The target is a GntR family transcriptional regulator from Cyanophyceae.

Target sequence: MNIVLERQSSKPIYLQIRDRISHLIKSGALKAGDRLPSIRALAESLQVNKLTIIEAYSVLEADGIIAARQGSGYFVSSVTSSCNNLTLFCHSGSSIIKYKC

Starting antibody Fv, numbered sequentially along each chain: VH: QVQLVESGGGVVQPGRSLRLSCAASGFTISKYVMHWVRQAPGKGLEWVALILPYVGATYYADSVKGRFTISRDNSKNTVYLQVNTLRAEDTALYYCARTNIGDYGGKDDGIDYWGQGTLVTVSS VL: QSVLTQPPSVSAAPGQMVTISCSGSSSKIYLDDISWYQHLPGTAPKLLIYDVNKRPSGIPDRFSGSKSGTSVTLGITGLQTGDEADYYCGTFDDGNIAWVFGGGTKLTVL

Structure prediction before any mutation:
């Protein structure tokens, strides 16, 4: 997984990691069910704190983009970024607009 | 000047509950990792729980999972620990503490500031 | 069993030097971000060393940290009676998503 960090940017590193992983999923470079790097492997590769990786992964998990599997690490969710294409029935009507899962 | 002031400890019977509070000043708690760490009499330090900045994801020691809940109120700059179904082994001095992980990719500073603690005694 | 192992106690005379070791209980414990804490009786714990060998502002340079193969070490030179305390190593265990401390080492200054 190739992530380029802009360390002089005003954007916090954990947001850069989140946005890059989201982009890889949205573009199809990471697919539903794909394994993400371990927290330690990604922290070592990017030369950042393990807690920074956990922060980025926790944001992605809260957004439903990735999920932890107990004892196996983190995986791209089967409910993908296609939330933009899903319609959630919120009121009486024929269409459902799904907001971020 | 960074300060963390814990409160809410006391003497309680087994099976009861308490809510511990940690009032922070000199920094914004929502930008830091906040911890609870405890020390039972005659024992070492035991990490209990943490809450991450941004989304506020929470993580717990195995010894307290399902019984304790860390939370925060950003408008009061206060961290909480709800301690439920208390057992004798939960008797300890409970510290509130923080870690700065840096918004811009620095290494963490360890657990750099600690409060003085609040005592919870679980006694029949 | 603690994930991080420390000797239960160490002692030395005033003005002398001590070292306190901290090692992982398995090969899955990485010691590249160990921090050290001083806990004086009746006070809050205090961060002495982070990231193996870095001192926060206000910590004198007689406190030092190092790593050697399978363990990390806190070094204290010029021992003072005020250094008598419990000392803990700690790290974030990313395998279990948990912070961990060693069992602690009681330093006695004789």
């Amino acid at each position: 997984m190739n992530i380029v960090l802009e360390r002089q940017s005003s954007k916090p590193i954990y947001l850069q990691i989140r946005d890059r992983i989201s982009h890889l999923i949205k573009s199809g470079a990471l697919k539903a069910g794909d394994r993400l790097p371990s927290i330690r492997a990604l922290a070592e590769s990017l030369q950042v704190n393990k807690l920074t990786i956990i922060e980025a992964y926790s944001v992605l998990e809260a957004d439903g983009i990735i999920a932890a599997r107990q004892g196996s690490g983190y995986f791209v969710s089967s409910v993908t970024s296609s939330c933009n294409n899903l319609t959630l029935f919120c009121h009486s009507g024929s269409s459902i607009i799904k907001y971020k899962c | 000047q960074v300060q963390l002031v814990e409160s809410g400890g006391g003497v309680v019977q087994p099976g009861r509950s308490l809510r511990l509070s940690c009032a922070a000043s000199g920094f914004t708690i929502s930008k830091y990792v906040m911890h609870w760490v405890r020390q039972a009499p005659g024992k070492g330090l035991e990490w209990v729980a943490l809450i991450l900045p941004y989304v506020g994801a929470t993580y717990y020691a195995d010894s307290v999972k399902g019984r304790f809940t860390i939370s925060r109120d950003n408008s009061k700059n206060t961290v909480y620990l709800q301690v439920n179904t208390l057992r004798a082994e939960d008797t300890a001095l409970y510290y509130c503490a923080r870690t700065n992980i840096g918004d811009y990719g620095g290494k963490d500073d360890g657990i750099d500031y600690w409060g003085q603690g609040t005592l919870v005694t679980v006694s029949s | 069993q603690s994930v991080l192992t420390q000797p239960p106690s160490v002692s030395a005379a005033p003005g002398q030097m001590v070292t306190i070791s901290c090692s992982g209980s398995s090969s899955k414990i990485y010691l590249d971000d160990i921090s050290w804490y001083q806990h004086l009786p009746g006070t809050a714990p205090k961060l002495l060393i982070y990231d193996v060998n870095k001192r926060p502002s206000g910590i004198p340079d007689r406190f030092s940290g190092s790593k050697s193969g399978t363990s990390v070490t806190l070094g204290i030179t010029g021992l003072q009676t005020g250094d008598e305390a419990d000392y803990y190593c700690g790290t974030f265990d990313d395998g279990n998503i948990a912070w961990v401390f060693g069992g602690g080492t009681k330093l006695t200054v004789l």

All structures and outcomes here come from computation, and none is measured in an assay.

What happens when light-chain Tyr30 goes to Phe and light-chain Asp33 to Gly? In CDR-L1, Tyr30 lies against target Arg40, and Asp33 forms a salt bridge with target Lys50. The pair is predicted to be neutral, so the starting design remains the current lead. Phe30 keeps the Arg40 contact, while Gly33 has no lasting contact with the target. Light-chain Asp94 gains a salt bridge to Arg40, which may offset the lost one.

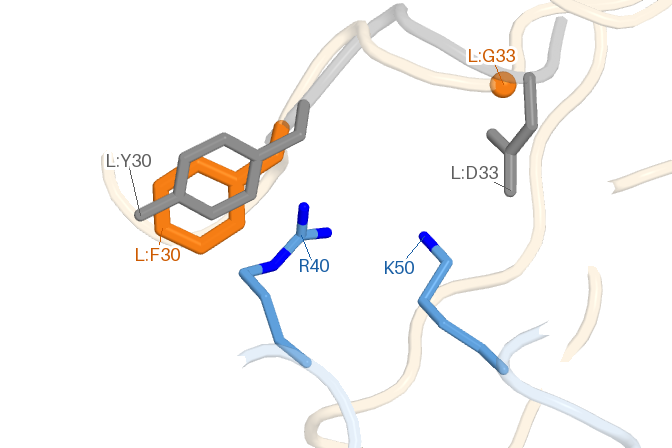
Light-chain Tyr30 to Phe and Asp33 to Gly near target Arg40 and Lys50, with old side chains gray, new ones orange and target residues blue. These views use one predicted model apiece and draw its polar contacts as dashes; the description keeps to bonds found in a majority of the models.

How does heavy-chain Tyr59 to Ile fare alongside light-chain Phe92 to Tyr? Tyr59, in CDR-H2, rests on target Ile54. Phe92, in CDR-L3, touches target Leu51 and Ile54 and makes a backbone hydrogen bond with Lys50. This mutant scores below the current lead, and the model cannot place it reliably. A hydroxyl may be awkward against those two hydrophobic residues, but either substitution could be responsible.

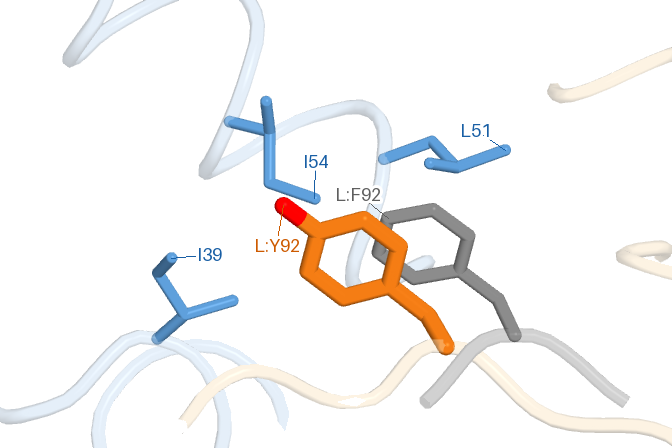
Light-chain Phe92 to Tyr, with target Ile39, Leu51 and Ile54.

What if light-chain Phe92 to Tyr is paired with light-chain Asp94 to Ser? Near Phe92 and its hydrophobic partners, Asp94 touches target Ile39 and forms a salt bridge with Lys50. The combination is predicted to be strongly deleterious, and again the pose is uncertain. Serine cannot supply the charge pair, though the recurrence of Tyr92 in two poorer mutants also casts suspicion on that residue.

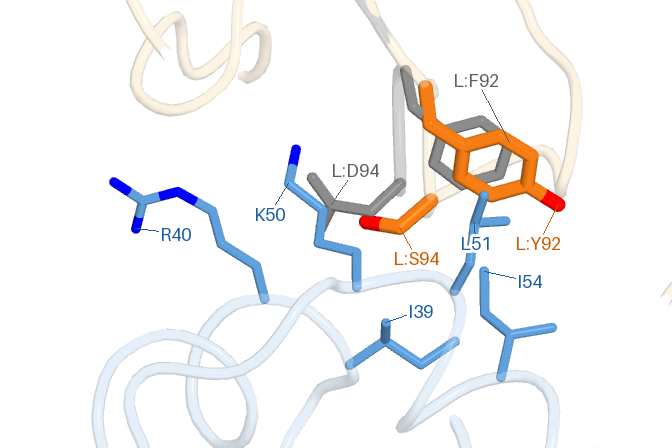
Light-chain Phe92 to Tyr and Asp94 to Ser, with target Ile39, Arg40, Lys50, Leu51 and Ile54.

What comes of heavy-chain Pro53 to Ile with heavy-chain Ala57 to Thr? Both sit in CDR-H2, where Pro53 contacts target Glu55 and Ala57 grazes target Ser58. The mutant scores far above the starting design and becomes the current lead, carrying both substitutions forward.

Ile53 still touches Glu55 and now hydrogen-bonds to it through the backbone, as does heavy-chain Tyr54. Heavy-chain Thr99 reaches target Leu51, although light-chain Asp32 loses its salt bridge to Arg40. Proline has no backbone NH, so replacing it plausibly lets the loop donate hydrogen bonds to the glutamate. Thr57 remains a marginal contact, but the two substitutions are not tested separately.

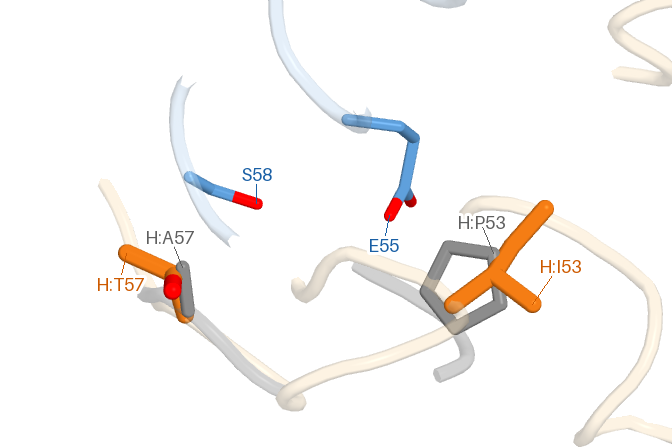
Heavy-chain Pro53 to Ile and Ala57 to Thr, with target Glu55 and Ser58.

What does heavy-chain Tyr59 to Ile do on its own? The tyrosine lies against Ile54, in a target helix. The substitution is predicted to be deleterious. Ile59 hardly reaches Ile54, the pose shifts, and heavy-chain Ile53 loses its hold on Glu55, although heavy-chain Val55 picks up a backbone hydrogen bond there. Hydrophobicity alone seems insufficient at position 59, where the ring's reach may help keep CDR-H2 seated.

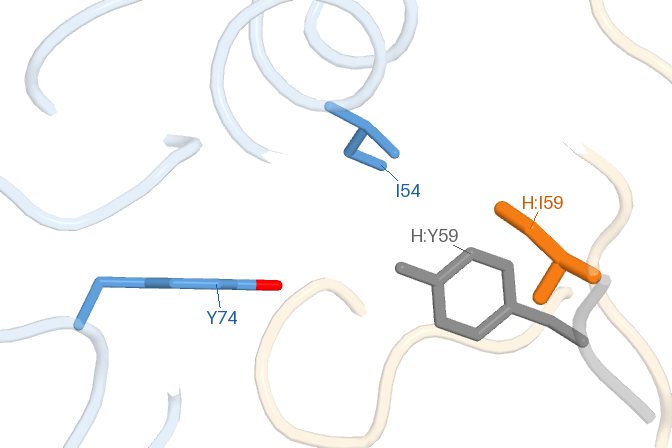
Heavy-chain Tyr59 to Ile, with target Ile54 and Tyr74.

How does the interface respond to heavy-chain Leu52 to Phe? This CDR-H2 leucine sits against target Ile54 and Glu55. The mutant falls far below the current lead. Phe52 keeps both contacts and adds Leu51, but heavy-chain Ile53 no longer packs against Glu55, and light-chain Phe92 and Asp94 loosen from Lys50 and Arg40, respectively. The ring probably takes up too much room, gaining a contact at the expense of others.

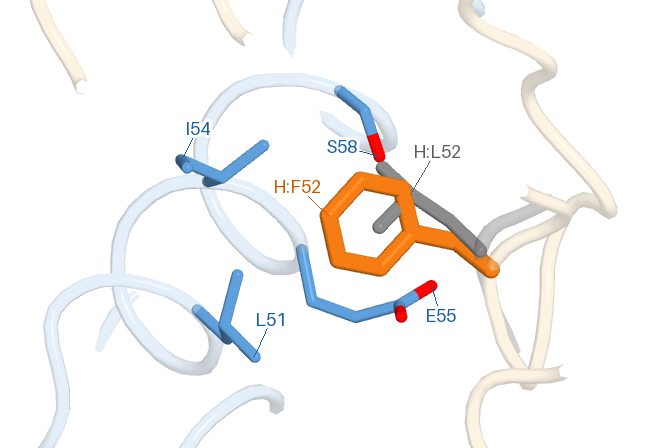
Heavy-chain Leu52 to Phe, with target Leu51, Ile54, Glu55 and Ser58.

What about heavy-chain Leu52 to Tyr together with heavy-chain Asp103 to Asn? Leu52 touches target Ile54 and Glu55, while Asp103, in CDR-H3, meets target Pro12 and shares a backbone-to-backbone hydrogen bond with Ile13. These substitutions are predicted to be strongly deleterious, and no dependable pose emerges. Crowding by a ring at position 52 would agree with the Phe result, leaving the effect of Asn103 unknown.

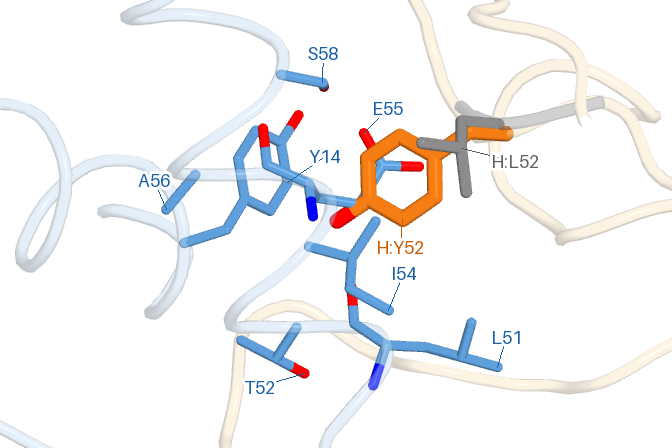
Heavy-chain Leu52 to Tyr, laid onto the earlier design's pose, with target Leu51, Ile54, Glu55 and nearby residues.

Where do heavy-chain Ile101 to Asp and light-chain Ile97 to Val leave the design? Ile101, in CDR-H3, contacts target Asn49 and Leu51 and makes a backbone hydrogen bond with Thr52. Ile97, in CDR-L3, touches target Ile54. The result scores far below the current lead. Val97 preserves its contact, whereas Asp101 holds on to none. The likelier cause is therefore the carboxylate, which is poorly suited to covering Leu51 and lies near the target's acidic Glu55.

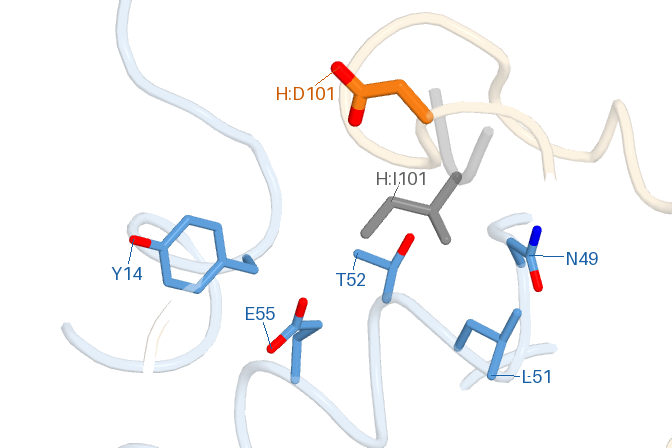
Heavy-chain Ile101 to Asp, with target Tyr14, Asn49, Leu51, Thr52 and Glu55.

What is the effect of heavy-chain Tyr104 to Met plus light-chain Phe92 to Asp? Tyr104 extends from CDR-H3 across target Ser10, Lys11 and Pro12, and Phe92 lies against Lys50, Leu51 and Ile54. A strongly deleterious effect is predicted, with the antibody's placement left in doubt. Two aromatic surfaces disappear at once, so the cost cannot be divided, but a charge at position 92 would be a poor match for Leu51 and Ile54.

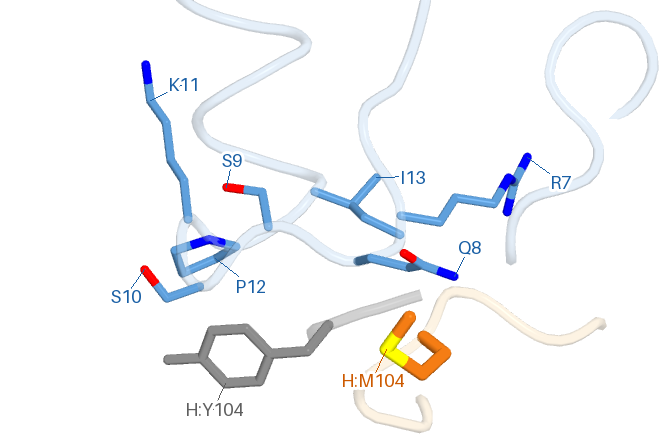
Heavy-chain Tyr104 to Met, with target residues Arg7 through Ile13.

How do heavy-chain Val33 to Asn and heavy-chain Lys107 to His compare with the current lead? Val33, in CDR-H1, only brushes target Glu55, and Lys107, in CDR-H3, contacts target Gln47. The mutant scores far lower. Asn33 and His107 just skim Leu51 and Asn49, respectively, while heavy-chain Ile101 and Asp103 lose their backbone hydrogen bonds to the target. The modest original contacts do not explain so large a drop, and these positions may help shape the loops.

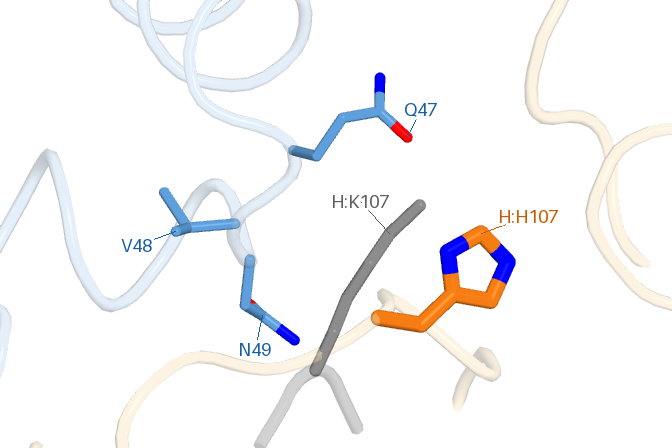
Heavy-chain Lys107 to His, with target Gln47, Val48 and Asn49.

What follows from heavy-chain Tyr59 to Asp with light-chain Tyr30 to Val? Tyr59 covers target Ile54, and in the current lead Tyr30 touches Arg40, Glu44 and Lys50. The pair is predicted to be strongly deleterious. Asp59 makes no stable contact, and Val30 retains only Arg40. Losing the Ile54 contact fits the earlier Ile59 result, though Val30 may add to the cost, since it neither reaches Lys50 nor offers a complementary charge.

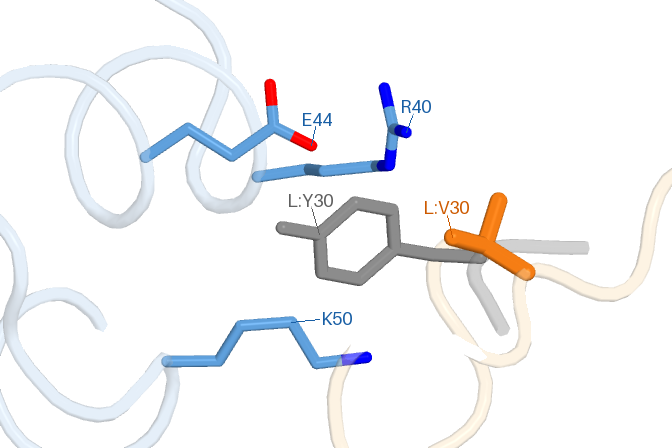
Light-chain Tyr30 to Val, with target Arg40, Glu44 and Lys50.

What happens with heavy-chain Thr57 to Ile and heavy-chain Gly105 to Ser? Both are at the fringe, with Thr57 just reaching target Ser58 and Gly105, in CDR-H3, lightly touching Arg7 and Ile13. This mutant scores far below the current lead. Ile57 packs against Ser58 and Val59, and Ser105 grazes Asn49, but the pose shifts and heavy-chain Ile53, Val55 and Thr99 each lose a contact. Either the new hydrophobic contact pulls CDR-H2 out of place, or CDR-H3 may need glycine's flexibility.

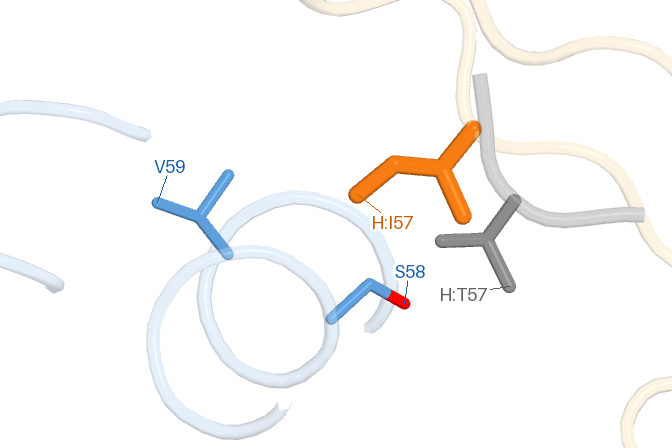
Heavy-chain Thr57 to Ile, with target Ser58 and Val59.

How does heavy-chain Val55 to Ser combine with light-chain Asp94 to Ile? Val55, in CDR-H2, contacts target Val59 and Ala62. Asp94 touches Ile39 and now has salt bridges to both Arg40 and Lys50. The prediction is deleterious. Ser55 trades its hydrophobic contacts for hydrogen bonds to Glu55, and heavy-chain Leu52, Ile53 and Thr99 each lose some packing. Ile94 touches the same three residues without the salt bridges. Either trade could account for the decline.

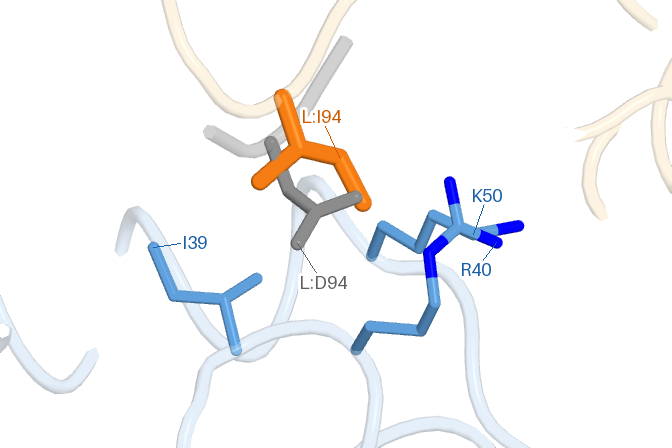
Light-chain Asp94 to Ile, with target Ile39, Arg40 and Lys50.

And if light-chain Asp94 to Ile comes with heavy-chain Thr57 to Asn? Asp94 again starts with its two salt bridges, and Thr57 with its faint contact to target Ser58. This mutant scores level with the current lead, which stays in place. Asn57 remains peripheral, Ile94 keeps the packing, and light-chain Asp32 forms salt bridges to Arg40 and Lys50. A neighboring acid can apparently stand in for Asp94, which points to Ser55 as the likelier liability in the previous mutant.

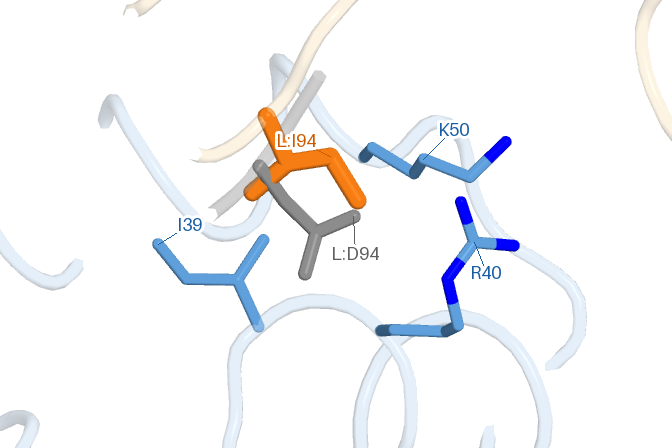
Light-chain Asp94 to Ile, shown against target Ile39, Arg40 and Lys50.

What do light-chain Asp94 to Tyr and light-chain Trp99 to Leu do together? Asp94 engages target Ile39, Arg40 and Lys50, while Trp99, also in CDR-L3, makes glancing contact with Leu51. They are predicted to be deleterious. Tyr94 touches Ile39 and Lys50 but not Arg40, Leu99 loses touch with the target, and light-chain Phe92 gives up its hydrogen bond and packing with Lys50. A ring at position 94 may disturb the loop, as might removal of the large tryptophan.

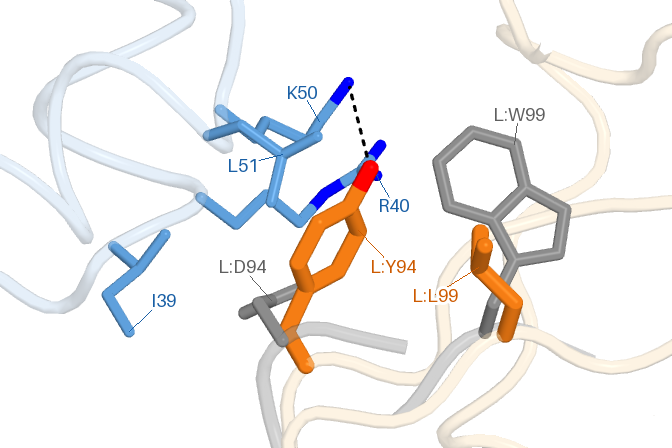
Light-chain Asp94 to Tyr and Trp99 to Leu, with target Ile39, Arg40, Lys50 and Leu51.

How does heavy-chain Val55 to His fare with light-chain Asp94 to Trp? Val55 sits on target Val59 and Ala62, and Asp94 bridges Arg40 and Lys50 beside Ile39. The mutant lands far below the current lead. His55 keeps only Val59, while Trp94 exchanges Arg40 for Ile54. Backbone hydrogen bonds from light-chain Phe92 and heavy-chain Ile101 disappear. Both mutants with a ring at position 94 lose the Phe92 bond, which suggests crowding, although His55 may contribute.

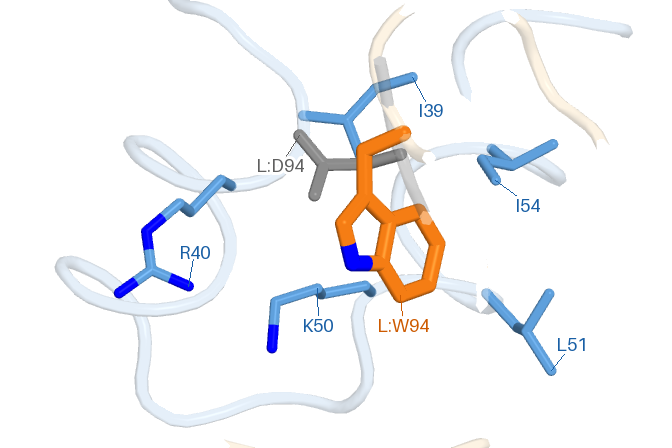
Light-chain Asp94 to Trp, with target Ile39, Arg40, Lys50, Leu51 and Ile54.

What does light-chain Tyr30 to Asp do by itself? The tyrosine touches three charged target residues, Arg40, Glu44 and Lys50. The substitution is predicted to be beneficial, and this mutant becomes the current lead. Asp30 gives up Glu44 but still contacts Arg40 and Lys50, adding a salt bridge to the lysine. Charge complementarity probably explains the gain, since neither Phe nor Val, each tried with a second substitution, offers that pairing.

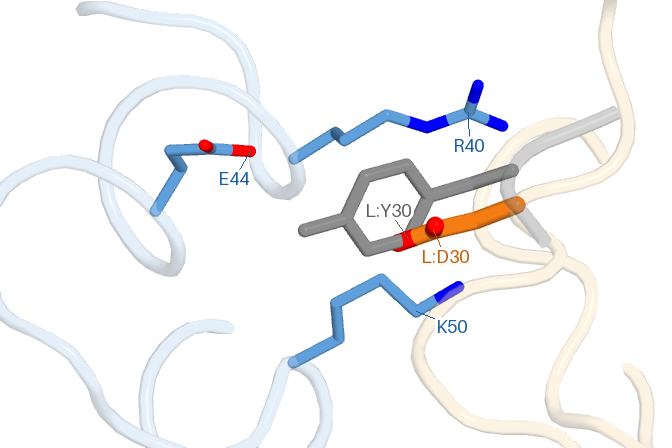
Light-chain Tyr30 to Asp, with target Arg40, Glu44 and Lys50.

The best design overall combines heavy-chain Pro53 to Ile, heavy-chain Ala57 to Thr and light-chain Tyr30 to Asp. It scores far above the starting design, and its interface is modelled with confidence.

Final sequence: VH: QVQLVESGGGVVQPGRSLRLSCAASGFTISKYVMHWVRQAPGKGLEWVALILIYVGTTYYADSVKGRFTISRDNSKNTVYLQVNTLRAEDTALYYCARTNIGDYGGKDDGIDYWGQGTLVTVSS VL: QSVLTQPPSVSAAPGQMVTISCSGSSSKIDLDDISWYQHLPGTAPKLLIYDVNKRPSGIPDRFSGSKSGTSVTLGITGLQTGDEADYYCGTFDDGNIAWVFGGGTKLTVL

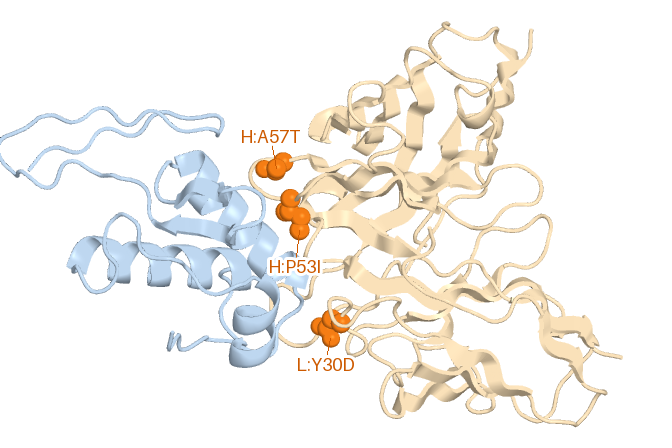
The whole final complex, with the target pale blue, the antibody pale orange and side chains that differ from the start as orange spheres.

What, then, does this target want from a binder? The predictions favor close-fitting hydrophobic side chains along the helical surface formed by target Leu51, Ile54, Val59 and Ala62. Heavy-chain Leu52, Val55, Tyr59 and Ile101 and light-chain Phe92 fill that role, with the firmest evidence for leucine at 52 and tyrosine at 59. Target Glu55 appears to want backbone hydrogen bonds from CDR-H2, which heavy-chain Ile53 and Tyr54 supply.

At target Arg40 and Lys50, the predictions favor small acidic residues, supplied by light-chain Asp30, Asp33 and Asp94. Individual acids can be replaceable when a neighbor compensates, and placement matters, since light-chain Asp32 ends up near the like charge of target Glu44.

The predictions argue against rings at heavy-chain position 52 and a shorter side chain at heavy-chain 59. From paired substitutions, they also caution against rings at light-chain 94, polar groups in place of heavy-chain Val55, Ile101 or light-chain Phe92, and added contacts that unseat the surrounding loops.